User: The target is acylphosphatase from Bacillales: MNKRHHLIVEGKVQGVGFRYFTQEQAQHYGLAGWVRNLPDGTVELEAEGDDQQFDAFLEAIKTKNRFAKVEHIQHQIRDARNEEEGFTVKH

The starting Fv, numbered sequentially along each chain: VH: EVQLVQSGAEVKKPGESLKISCKGSGYTNINVFIGWVRQMPGKGLEWMGIIFLGDSDTRYSPSFQGQVTISADKSITTAYLQWSSLKASDTAMYYCARIIGILGEDEPLLWGQGTLVTVSS VL: DIVMTQTPLSSPVTLGQPASISCRSSQSLLNSNGIYGLSWLQQRPGQPPRLLIYEATNRASGVPDRFSGSGAGTDFTLKISRVEAEDVGVYYCMQDLPMLFTFGGGTKVEIK

This is the structural model for those sequences.
Amino acid sequence: MNKRHHLIVEGKVQGVGFRYFTQEQAQHYGLAGWVRNLPDGTVELEAEGDDQQFDAFLEAIKTKNRFAKVEHIQHQIRDARNEEEGFTVKH
Amino acid sequence: EVQLVQSGAEVKKPGESLKISCKGSGYTNINVFIGWVRQMPGKGLEWMGIIFLGDSDTRYSPSFQGQVTISADKSITTAYLQWSSLKASDTAMYYCARIIGILGEDEPLLWGQGTLVTVSS
Amino acid sequence: DIVMTQTPLSSPVTLGQPASISCRSSQSLLNSNGIYGLSWLQQRPGQPPRLLIYEATNRASGVPDRFSGSGAGTDFTLKISRVEAEDVGVYYCMQDLPMLFTFGGGTKVEIK
């Protein structure tokens, strides 16, 4: 069953290529959605797809960017939208 | 073959402007960083700054903040290093480096061939 | 500001003998992922730098296995098990923790 995850990622996550790394990981795990920087220095994203793929994606964005430091993630489950075919970086 | 190709050597006078380039070939992924490094004659390596090709987000070392401009054109996988007014002390070899921020990459740092800049009156 | 201190400044070595180069950082190079952000570079005369070792111990593509890196915390070592003529050059350690390079001063390896 597909779920939609809303995340606010806190830490050293802007200026380190985190949004584009997140897009690459989402594409690798077949997740749809988007990612953007927020003015407060956090990164906001929504990712929709299979639970096992999302869990792998989440671990990757927490640990696989050698320059980022993810300190905390606010996580909410939302209803699936089934409206996106890919994963985009919003500006 | 993946490589970084830098623009050719430059001979300039103090006060002149200059823009040198670092073009990636053999890859199209713009989710990489390009760093610039100075090596003055007979000296070690000095970090100048870094740019992310994907969004041009740029960070400078304190010694070079305000002294140079780093920019990029992601459509041609190229980064630039630019001076508005060269000084004789800018005489050096300048290297670019491609940096991949993803763990598990077995070539996370790739170097260009260098650009010699000579500034003399 | 992370300071990288290399020793020795010069390492004359008999061909076929080992060489050992030390690098000390002013603070731990352990990043948030549990990986040391420490690399070793080789610069042959007249050549650009070349990556030898990344993340303290991993050999880069095409680097011979006579090169090895070790260390933890603030103390790191590059070893060349048997120095060959092509190994002449200057070796630098480098850290990349804050997405900025800080280089050691270099160690010149030469054949005596």
């Amino acid at each position: 069953m597909n779920k939609r995850h809303h995340l606010i990622v806190e830490g050293k996550v802007q200026g380190v290529g985190f949004r584009y790394f997140t897009q690459e990981q989402a594409q690798h795990y077949g997740l749809a959605g988007w990612v953007r920087n927020l003015p407060d220095g956090t990164v906001e994203l929504e990712a929709e797809g299979d639970d096992q793929q999302f869990d792998a994606f989440l671990e990757a964005i927490k640990t696989k960017n050698r320059f980022a430091k993810v300190e905390h993630i606010q996580h909410q489950i939302r209803d699936a939208r089934n409206e996106e075919e890919g994963f985009t970086v919003k500006h | 073959e993946v490589q970084l190709v830098q623009s050719g050597a430059e001979v300039k006078k103090p006060g002149e402007s200059l823009k040198i380039s670092c073009k990636g070939s053999g890859y199209t992924n713009i989710n990489v960083f390009i760093g610039w490094v100075r090596q003055m004659p007979g000296k070690g390596l000095e970090w100048m700054g870094i740019i992310f090709l994907g969004d041009s987000d740029t960070r400078y070392s304190p010694s070079f903040q305000g002294q140079v401009t780093i920019s990029a054109d992601k459509s041609i996988t190229t980064a630039y290093l630019q001076w508005s007014s060269l000084k004789a002390s800018d005489t050096a070899m300048y290297y670019c480096a491609r940096i991949i921020g993803i763990l598990g990459e077995d070539e996370p740092l790739l170097w260009g061939q260098g650009t010699l800049v000579t500034v003399s009156s | 500001d992370i300071v990288m201190t290399q020793t020795p400044l010069s390492s004359p070595v008999t061909l076929g003998q080992p060489a050992s180069i030390s690098c000390r950082s002013s603070q731990s190079l352990l990043n948030s992922n549990g990986i040391y952000g420490l690399s070793w570079l080789q610069q042959r005369p007249g050549q650009p730098p070349r990556l030898l070792i990344y993340e303290a111990t991993n050999r880069a593509s095409g680097v011979p296995d006579r090169f090895s890196g070790s260390g933890a915390g603030t103390d790191f070592t590059l070893k060349i098990s048997r120095v060959e003529a092509e190994d002449v050059g200057v070796y630098y350690c480098m850290q990349d923790l804050p997405m900025l390079f800080t280089f050691g001063g270099g160690t010149k390896v030469e054949i005596k």

Expert: Every structure and binding outcome discussed here is computed rather than measured.

User: Is binding preserved in the VH I102E + VL P98E variant?

Expert: Preserved and improved, the predictions say, so it becomes the running best. VL P98 has no steady contact, whereas VL E98 forms a salt bridge with the target's K12, a plausible source of the gain. VH E102 rests against target F21 as the isoleucine does, although it brings a negative charge near target E24.

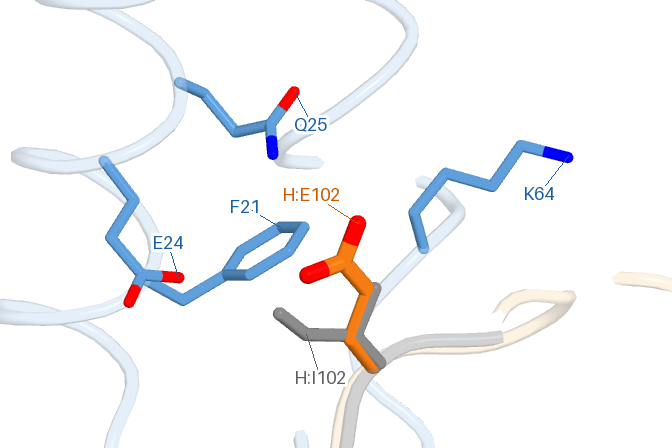
VH I102E with target F21, E24, Q25 and K64, showing the old side chain in gray, the new in orange and the target's residues in blue. Dashes in these pictures mark polar contacts in a single prediction; a bond that most other predictions lack is treated as absent in the text.

User: Does VH F33L + VL L97I hold the target more firmly than the running best?

Expert: No, less firmly, as modelled. VH F33 lies against target V16 and F67, but the smaller leucine reaches only F67. VL I97 gives up faint contacts with target R66 and F67. Thinner hydrophobic coverage may explain the decline.

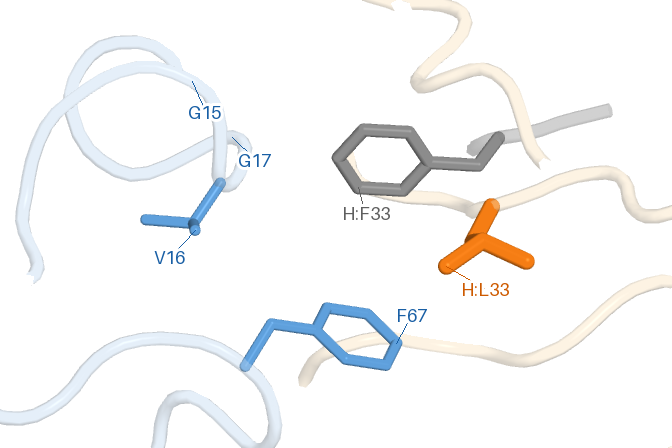
VH F33L with target G15, V16, G17 and F67.

User: Should VH F52W + VL E55A go into affinity maturation?

Expert: No; it is predicted to undermine binding severely. In the running best, VH F52 sits against target G17 and Y20, and VL E55 pairs with target R66. The variant cannot be placed reliably on the target, so no new contacts explain the drop.

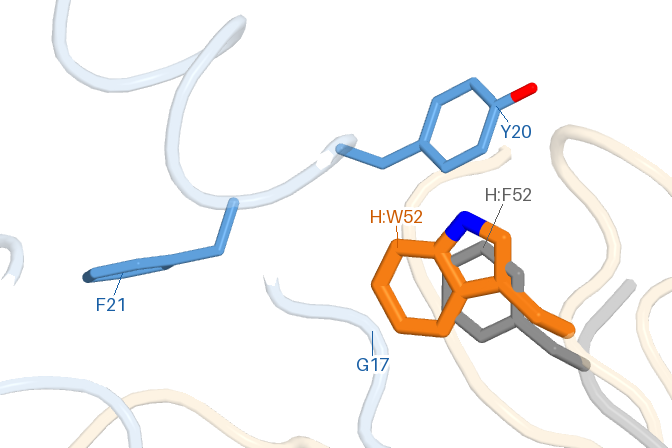
VH F52W with target G17, Y20 and F21.

User: Would you keep VH D55M + VL N33D or drop it?

Expert: Drop it; predicted binding suffers. VH M55 still touches target Y20 but cannot replace the aspartate's salt bridge to target R19. VL D33 loses the asparagine's hydrogen bond to the target's T63 backbone, probably because a carboxylate cannot donate one. Either loss could matter.

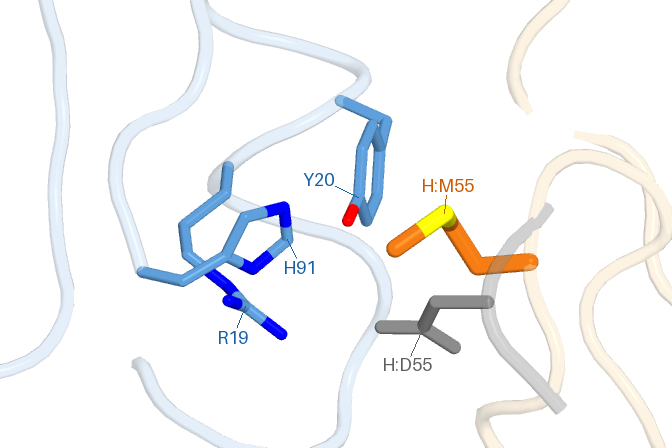
VH D55M with target R19, Y20 and H91.

User: Is binding enhanced by VL N31V + VL F101N?

Expert: No, it is computed to be essentially unaltered, and the running best stands. VL V31 sits more snugly against target R66, while VL N101 gives up the ring's contact with target F67. The VL N33 hydrogen bond and VL E55 salt bridge also disappear, suggesting neither is indispensable.

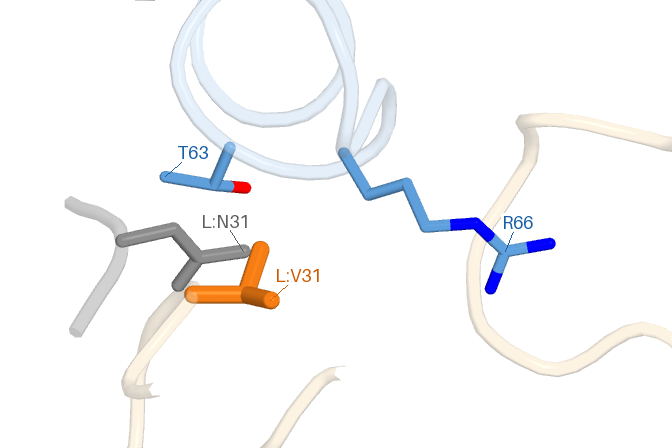
VL N31V with target T63 and R66.

User: Is this binder improved by VH I99T + VH P108W?

Expert: It appears not; modelled binding worsens. These CDR-H3 positions keep their respective target partners, F67 and R66, and hydrogen bonds even appear elsewhere. The contacts do not explain this result.

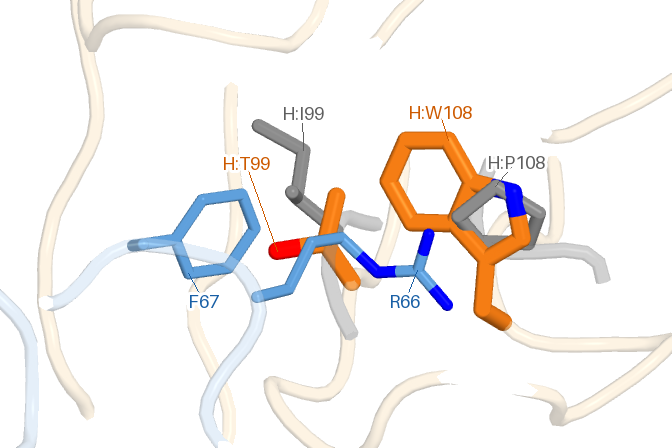
VH I99T + VH P108W with target R66 and F67.

User: Does binding survive VH R59K + VL N31S?

Expert: Yes, it is predicted to be essentially preserved, though neither substitution carries forward. VH K59 keeps the arginine's hydrogen bond to the target's G15 backbone, so either long donor seems to serve. VL S31 gives up only a glancing contact with target R66.

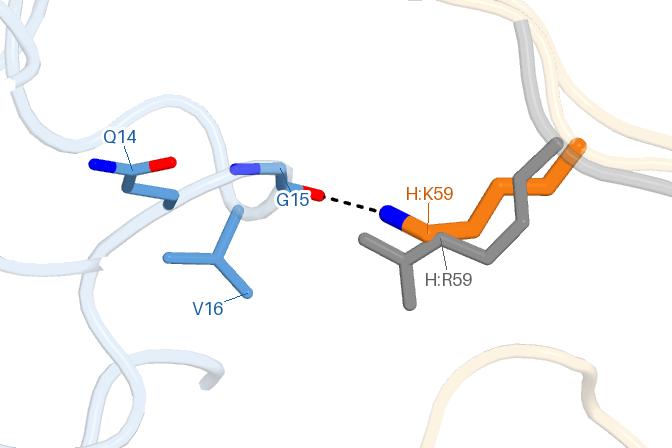
VH R59K with target Q14, G15 and V16.

User: Is the target bound more firmly with VH N29S + VH S56L?

Expert: Yes, more firmly in the prediction, making this the running best. In CDR-H1, VH N29 only grazes target E24, whereas the serine hydrogen-bonds to it; a hydroxyl is a good partner for a carboxylate. VH position 56 has no steady contact before or after, so the serine is the likelier contributor, though it is not tried alone.

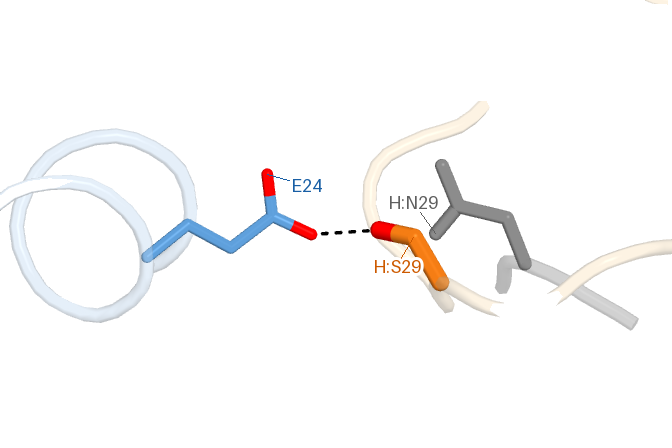
VH N29S with target E24.

User: Does VH N31D + VH F52A belong in affinity maturation?

Expert: It is optional; predicted binding seems unaffected, and the running best stays. VH D31 loses the asparagine's hydrogen bond to the target's Y20 backbone and puts like charge near target E24, but touches target F21 and makes a backbone hydrogen bond with E24. VH A52 gives up target G17 and Y20. New contacts, including VH F33 against G17, may compensate.

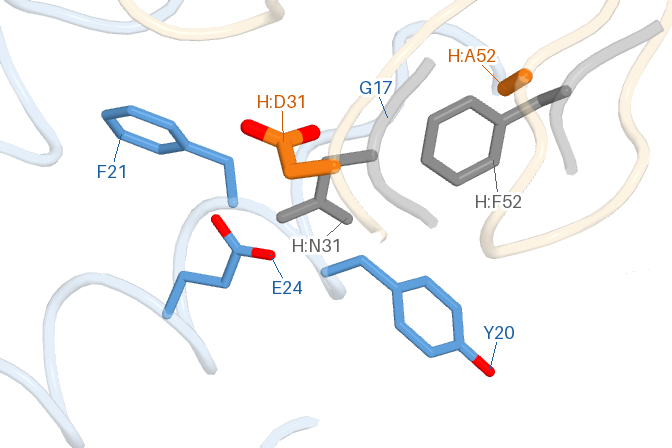
VH N31D + VH F52A with target G17, Y20, F21 and E24.

User: Would you keep or drop VH P108D + VL M99V?

Expert: Drop it; computed binding suffers badly. VH D108 only skims target R66, like the proline, and VL V99 still meets target F67. R66 switches its salt bridge from VL E55 to VL D96. The shorter, branched valine may fit less well, but these contacts hardly explain so large a fall.

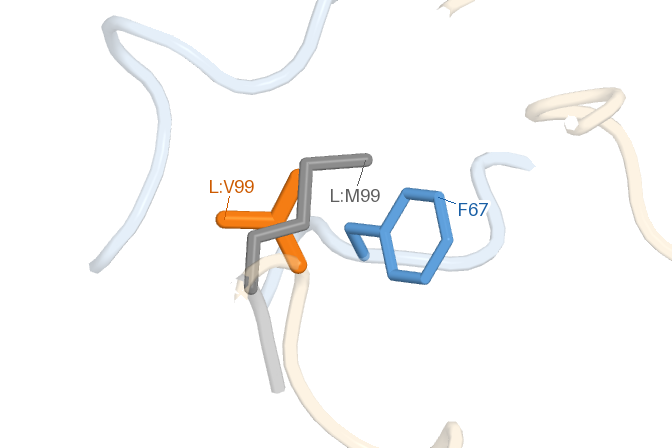
VL M99V with target F67.

User: Does VH F33Y + VH G101D enhance binding?

Expert: No, predicted binding is greatly diminished. VH Y33 retains target F67 but loses target V16. VH D101 keeps the glycine's backbone hydrogen bond with target R66, adds one to target N65 and presses against F67. Placing a hydroxyl and a charge beside this hydrophobic patch may cost more than the added bond returns.

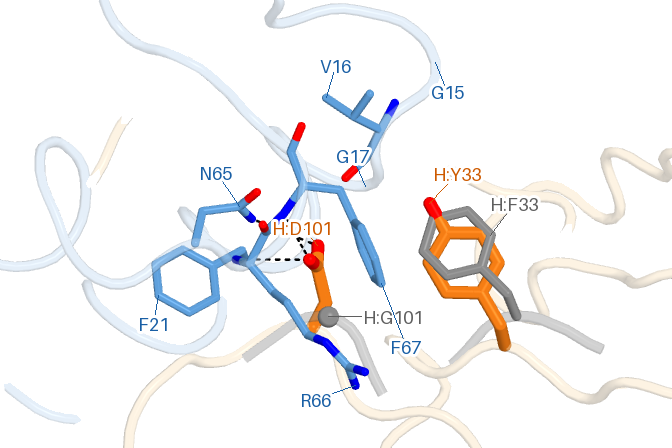
VH F33Y + VH G101D with target G15, V16, G17, F21, N65, R66 and F67.

User: Is the binder improved by VH I100S + VH D106P?

Expert: It appears so in the predictions, and this design becomes the running best. VH position 100 keeps its backbone hydrogen bond to target R66, and VH position 106 still has no steady contact. Elsewhere, VH L103 gains target N65 and VL M99 takes over target V16 from VH F33, while VH I99 loosens from target F67 and the VL E55 salt bridge goes. Proline may stiffen CDR-H3, but the contacts leave the cause open.

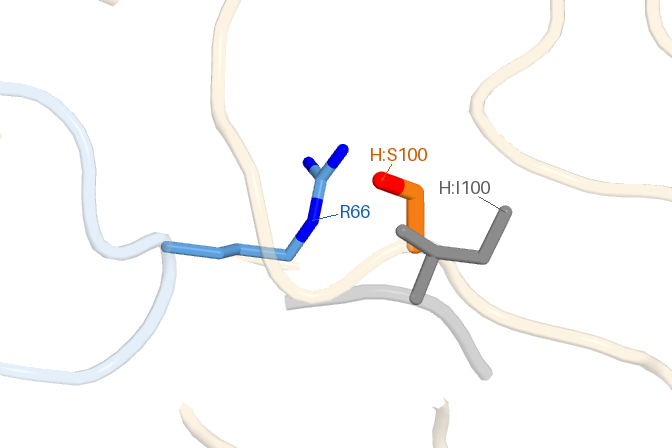
VH I100S with target R66.

User: Is binding preserved with VH D55M + VH I99L?

Expert: No, it is predicted to be sharply reduced. VH L99 meets target R66 and F67 more closely than the isoleucine, but VH M55 again forfeits the salt bridge to target R19 while retaining target Y20. Both designs containing VH D55M decline, which implicates that bridge without isolating it.

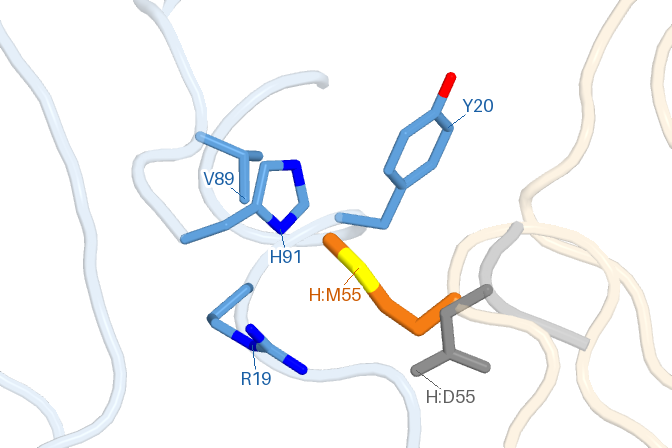
VH D55M with target R19, Y20, V89 and H91.

User: Does VH R59S + VH P108E grip the target more firmly than the running best?

Expert: No, less firmly, as computed. VH E108 turns a faint contact with target R66 into a salt bridge, but VH S59 loses the hydrogen bond to the target's G15 backbone, and VL M99 slips off target V16. Unlike lysine, serine is probably too short to reach G15.

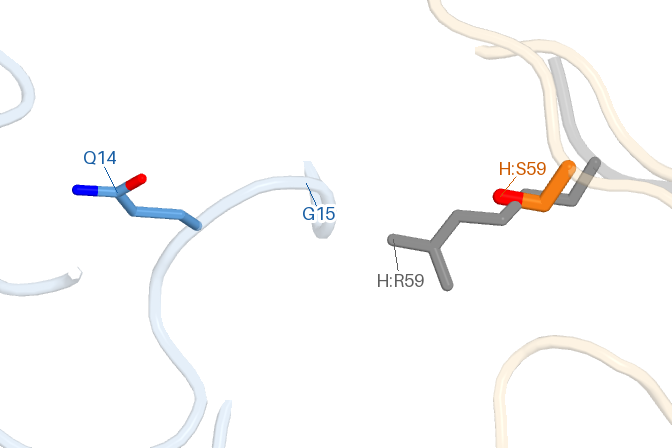
VH R59S with target Q14 and G15.

User: Should VH S100W + VL M99S go into affinity maturation?

Expert: No; it is expected to weaken binding greatly. VH W100 keeps the backbone hydrogen bond to target R66, with no added contact for its bulk. VL S99 touches target F67 but cedes target V16 to VH F33. The hydrogen bonds from VH S29 and VH R59 also vanish, suggesting a wider disturbance.

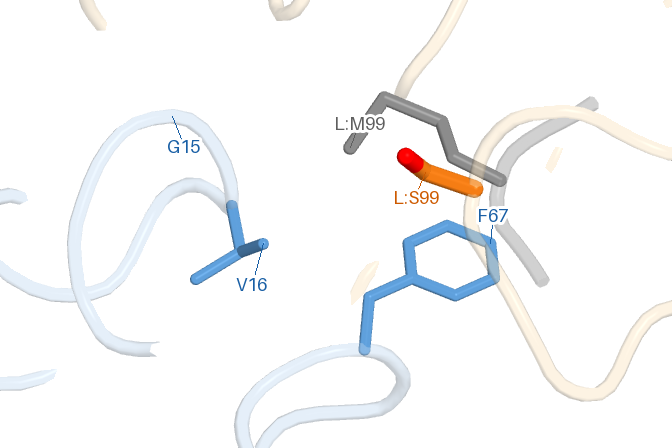
VL M99S with target G15, V16 and F67.

User: Which design is best overall?

Expert: The one carrying VH N29S + VH S56L + VH I100S + VH I102E + VH D106P + VL P98E. It is predicted to bind far better than the start, with moderate confidence in its interface.

Its sequence: VH: EVQLVQSGAEVKKPGESLKISCKGSGYTSINVFIGWVRQMPGKGLEWMGIIFLGDLDTRYSPSFQGQVTISADKSITTAYLQWSSLKASDTAMYYCARISGELGEPEPLLWGQGTLVTVSS VL: DIVMTQTPLSSPVTLGQPASISCRSSQSLLNSNGIYGLSWLQQRPGQPPRLLIYEATNRASGVPDRFSGSGAGTDFTLKISRVEAEDVGVYYCMQDLEMLFTFGGGTKVEIK

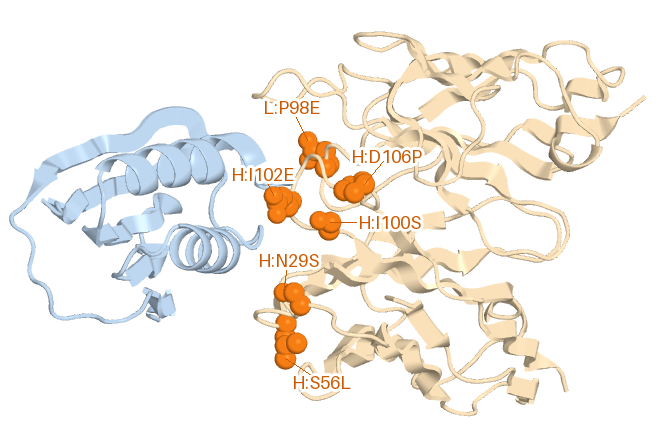
The final complex, with the target in pale blue, the binder in pale orange and side chains that differ from the start as orange spheres.

User: What does this target want from a binder?

Expert: Because the substitutions come in pairs, single-residue preferences are inferences. The predictions favor hydrophobic coverage of target V16 and F67, with phenylalanine at VH 33 and methionine at VL 99. Alongside, the CDR-H3 backbone at VH S100, VH G101 and VH L103 hydrogen-bonds to target R66 and K64.

Around that core, they favor acidic side chains at VH 55 and VL 98 for target R19 and K12, a small hydroxyl at VH 29 for target E24, and a long donor, arginine or lysine, at VH 59 for the target's G15 backbone.

They disfavor designs that remove the VH D55 charge, shorten VL M99, or replace VH F33, VH I99, VH G101 or VH P108. A salt bridge to target R66 appears neither necessary nor sufficient for better predicted binding.